# Substitutions in a minibinder against a Robl_LC7 domain

The target is a Robl_LC7 domain-containing protein from *Panagrellus redivivus*. Its site combines a largely hydrophobic helix face, a loop and the edge of a β-strand.

Target sequence: MGISIKQSLQRVLTTTTDVNTIIITDQDGVPIITEGLGEKIRYINTLTNAFATALEQGVKLGLGDLKSWTFVYETQQVVVLARAPFQIYILATPEANTIALTTLIEGHLKPILLELESVYRQVNGNKGF

Starting binder, 67 residues: SEEEEEEELKEAAKEYFELVDKKEAELFNLGIARLELEVDKKSGKRYRLIVWKNEDGEIEVEITRLN

The binder's first helix lies across this site, while its first strand pairs with the target's strand. All structures and outcomes here are computed predictions, not laboratory measurements. Each design is made from and compared with the reference, meaning the best design so far.

## R34Q+E38T

Problem: Is R34Q+E38T predicted to bind better than the starting design?

Solution: No, it is predicted to bind worse. Both binder positions keep their strand pairing, and Thr38 adds a hydrogen bond to target Ser68. The contacts do not explain the loss, and neither substitution can be singled out. The starting design remains the reference.

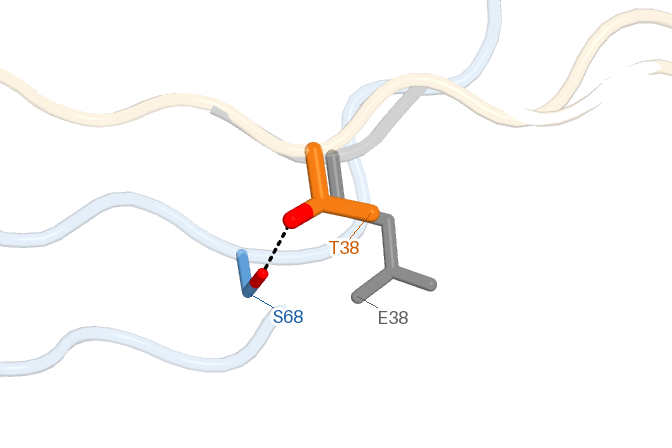
E38T beside target Ser68, with the old side chain gray, the new one orange and the target blue. Here and below, any dashes link polar atoms that lie close in one sampled model; a bond that most other predictions lack is treated as absent in the text.

## R48E

Problem: May I ask whether R48E is bad news for predicted binding?

Solution: It is neither good nor bad. Arg48, on the binder's second strand, only grazes target Ile99, and glutamate finds no lasting partner. The position seems too peripheral for its charge to matter, and the reference stays.

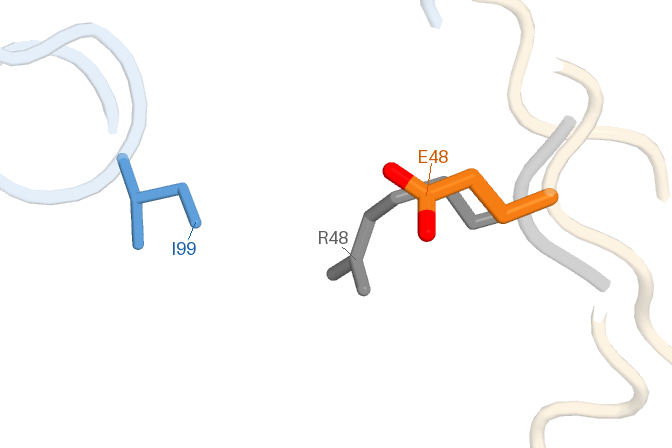
R48E beside target Ile99.

## K23Y

Problem: What is the net effect of K23Y on predicted binding?

Solution: A net gain. Lys23, in the binder's helix, hardly reaches target Thr53, whereas tyrosine rests against target Ala50, which binder Leu27 now also contacts. A broad ring plausibly covers this small nonpolar residue better than a flexible, charged chain. This design becomes the reference.

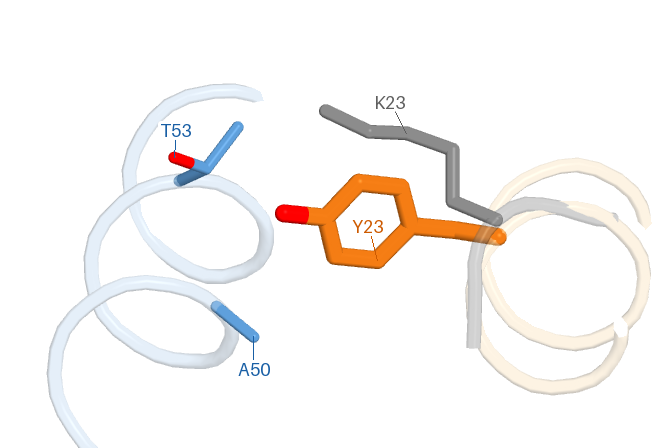
K23Y with target Ala50 and Thr53.

## F28Y

Problem: The claim is that F28Y improves predicted binding. Agree or disagree?

Solution: Disagree; it is predicted to bind worse. The ring on the binder's helix still meets target Leu47 and Phe51 and adds Tyr73, but gains no hydrogen bond to the target. An unpaired hydroxyl may be costly in this greasy patch. Phe28 stays.

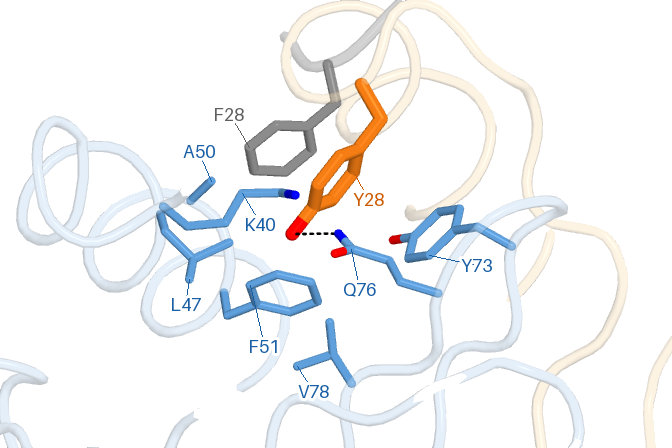
F28Y among target residues including Leu47, Phe51 and Tyr73.

## I32L

Problem: A quick check on I32L: predicted gain, loss or wash?

Solution: A wash. In this binder loop, both isomers lie against target Phe71 and Tyr73, which apparently accept either branching pattern. The reference is unchanged.

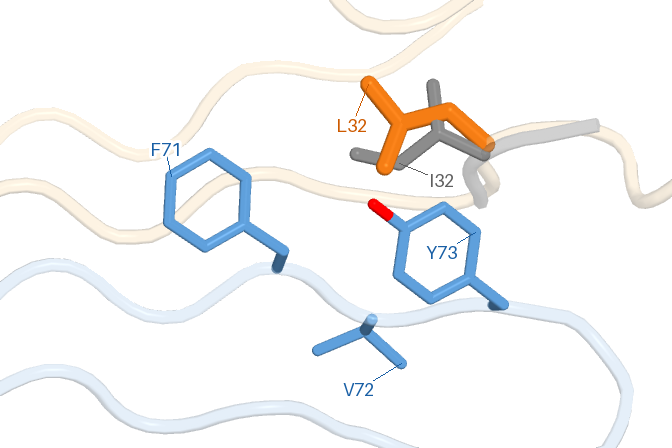
I32L with target Phe71, Val72 and Tyr73.

## D40E

Problem: Is the D40E design predicted to be the better binder?

Solution: No, it is predicted to be comparable. Asp40, on the binder's first strand, already touches target Lys67, and the longer glutamate forms a salt bridge with it. Competition from water and added flexibility may offset that attraction. Asp40 stays.

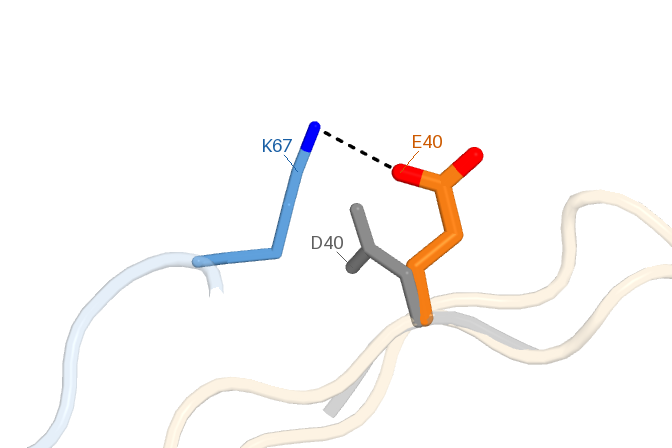
D40E beside target Lys67.

## E24F+F28Y

Problem: Is E24F+F28Y bad news for predicted binding?

Solution: Yes, it is bad news. Binder position 24 trades a hydrogen bond to target Tyr73 for packing against Ala50 and Phe51. Binder Tyr28 leaves target Leu47 and Phe51 for Ala50 and Thr46, hydrogen bonding to the latter's backbone. F28Y is the suspect because it also loses alone, but this pair does not reveal what E24F does by itself. The reference stands.

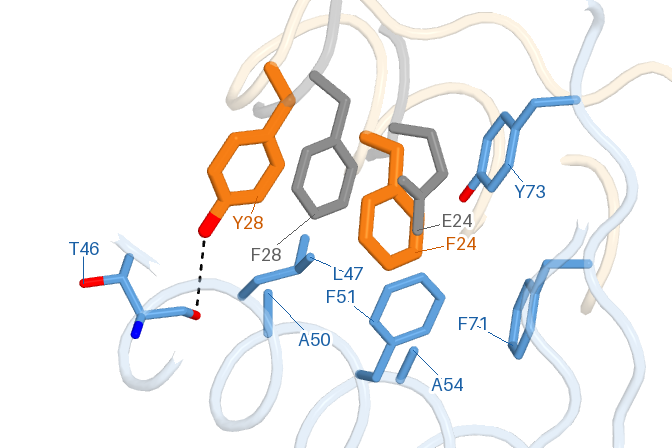
E24F+F28Y with target residues including Thr46, Ala50, Phe51 and Tyr73.

## A12G

Problem: What happens to predicted binding when the reference receives A12G?

Solution: A large net loss. The methyl group of binder Ala12 sits against target Leu63, while glycine only skims Leu61 and Leu63. The substitution probably both leaves a gap and loosens the binder's helix. Ala12 is retained.

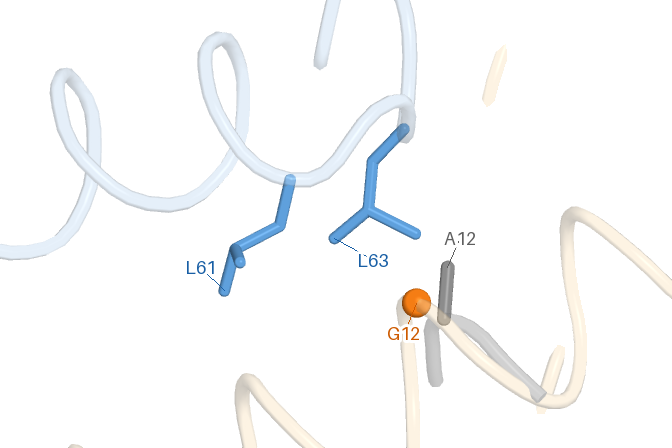
A12G with target Leu61 and Leu63.

## G31V

Problem: Suppose G31V is said to beat the reference. Do the predictions agree?

Solution: They disagree; it is expected to bind far worse. Either residue in this binder loop only brushes target Tyr73 and Glu74, so direct contacts explain little. Glycine may permit a turn between helix and strand that β-branched valine resists. Gly31 stays.

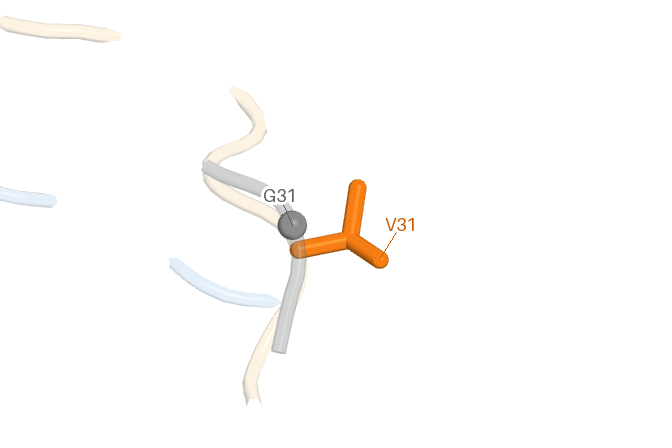
G31V, with no target residue close enough to be drawn.

## L19F+I32L

Problem: Is L19F+I32L a predicted gain, loss or wash?

Solution: A gain. Binder Phe19 lies against target Gln57, as leucine does, and binder Leu32 keeps target Phe71 and Tyr73. Since I32L alone is neutral on the same reference, the gain points to L19F or to the combination, though these unchanged partners do not show why. Both substitutions enter the reference.

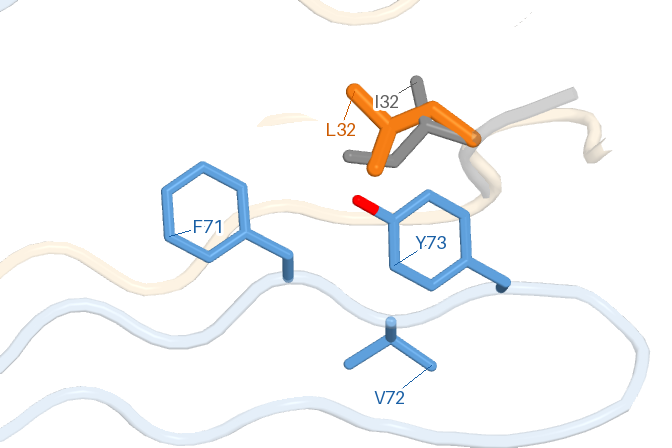
The I32L substitution of this pair, with target Phe71, Val72 and Tyr73.

## R34E

Problem: Is R34E predicted to give a better binder?

Solution: No, it is predicted to be far worse. Either residue on the binder's strand touches target Val72 and pairs with its backbone, so the contacts leave the loss unexplained. An electrostatic preference for arginine is possible and would also fit the R34Q+E38T result. Arg34 stays.

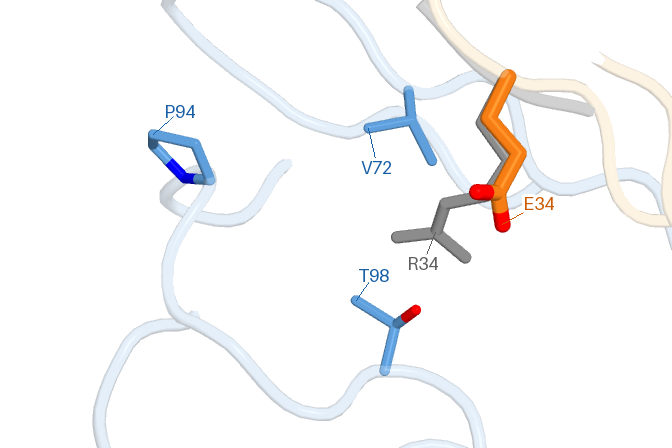
R34E with target Val72, Pro94 and Thr98.

## E24F

Problem: Would E24F alone be bad news for predicted binding?

Solution: No, it is good news. Binder Glu24 touches target Phe51 and hydrogen bonds to Tyr73, whereas phenylalanine settles against target Ala50 and Phe71. A nonpolar ring probably suits these surroundings better than a carboxylate, even at the cost of a hydrogen bond. The earlier pairing with F28Y may mask this benefit, although the reference also differs there. E24F is carried forward.

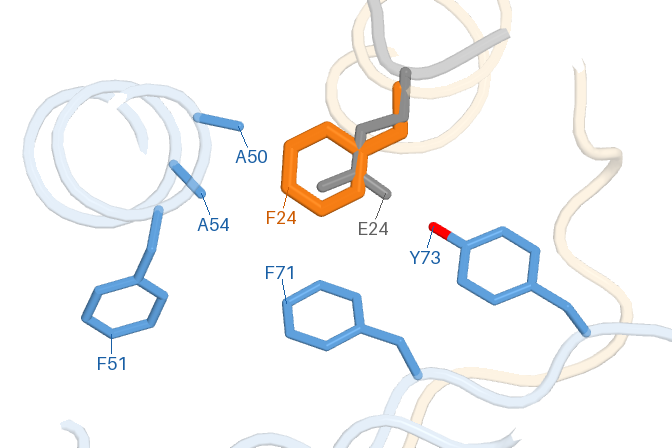
E24F among target residues including Ala50, Phe51, Phe71 and Tyr73.

## Y16Q+F24A

Problem: What is the net effect of Y16Q+F24A on modelled binding?

Solution: A large net loss. Binder Tyr16 nestles among target Ala54, Gln57, Gly58, Leu61, Leu63 and Trp69. Glutamine preserves the hydrogen bond to the Ala54 backbone but packs only against Leu63. Binder Ala24 keeps target Phe71 and loses Ala50, and the whole binder shifts. Removing both rings likely underfills the interface, though their shares cannot be separated. The reference stands.

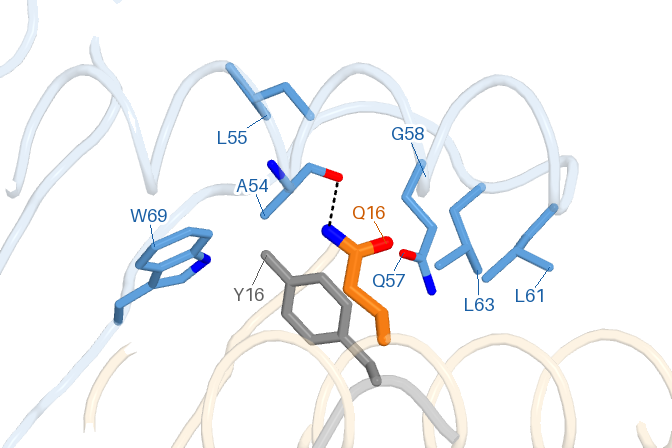
Y16Q with target residues including Ala54, Leu63 and Trp69.

## Y16W+F24Y

Problem: The claim is that Y16W+F24Y binds better in the model. Agree or disagree?

Solution: Disagree; predicted binding is far worse. Binder Trp16 additionally reaches target Leu66 and Phe71 but lacks tyrosine's hydrogen bond to Trp69. Binder Tyr24 leaves target Phe71 and hydrogen bonds to the backbone of Ala50 and Phe51. Meanwhile, binder Tyr23 loses its hydrogen bond to target Thr53. The larger side chains may crowd the interface, but neither is tested alone. Neither is kept.

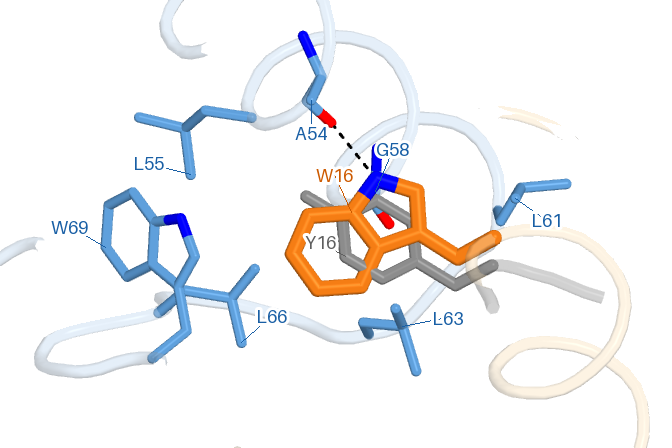
Y16W with target residues including Ala54, Leu66 and Trp69.

## G31V on the updated reference

Problem: With L19F, E24F and I32L now present, is G31V a predicted gain, loss or wash?

Solution: A loss. Binder Val31 makes only glancing contact with target Val72, Tyr73 and Glu74, while binder Phe19, Phe24 and Leu27 each lose a packing partner. This fits the idea that the loop helps position the helix. Gly31 stays.

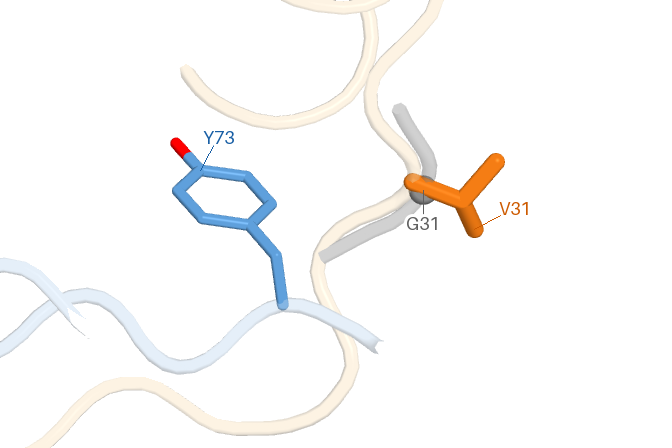
G31V beside target Tyr73.

## F19I

Problem: Is F19I predicted to improve on the reference?

Solution: No, it is predicted to be comparable. Binder Ile19 keeps contact with target Gln57 but gives up Thr53. An aromatic ring therefore seems unnecessary here, at least in this background. The reference keeps Phe19.

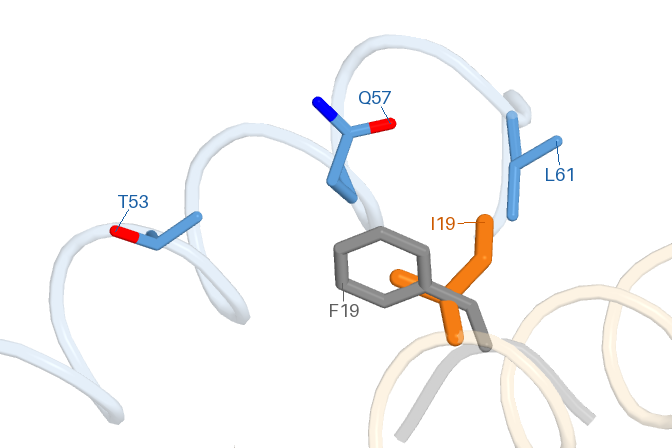
F19I with target Thr53, Gln57 and Leu61.

## L19F+K23Y+E24F+I32L

The best design overall carries these four substitutions. It is predicted to bind far better than the starting design, and its interface is modelled with confidence.

Final sequence: SEEEEEEELKEAAKEYFEFVDKYFAELFNLGLARLELEVDKKSGKRYRLIVWKNEDGEIEVEITRLN

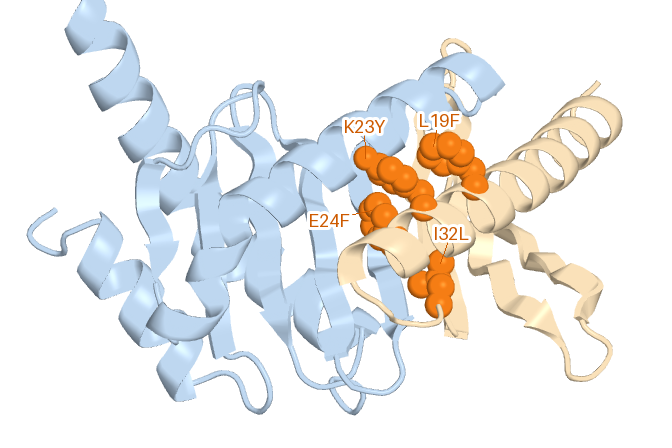
The final complex, with the target pale blue, the binder pale orange and side chains that differ from the start as orange spheres.

## What this target wants from a binder

The predictions favor a binder helix with a closely fitted, largely nonpolar face. Ala12 supplies a methyl group against target Leu61 and Leu63, while binder Tyr16 combines broad packing with hydrogen bonds to target Ala54 and Trp69. The binder's aromatic Tyr23, Phe24 and Phe28 surround target Ala50, and binder position 19 accepts phenylalanine or isoleucine.

Beyond the helix, the favored binder keeps Gly31 in its loop and places leucine or isoleucine at position 32 against target Phe71 and Tyr73. Its strand, from Ala33 to Asp40, pairs with the target backbone between Asp65 and Val72, with arginine preferred at binder position 34.

The predictions argue against glycine at binder position 12, tyrosine at 28, valine at 31 and glutamate at 34, and against shrinking or enlarging positions 16 and 24 together. An extra hydrogen bond or salt bridge does not by itself ensure better predicted binding.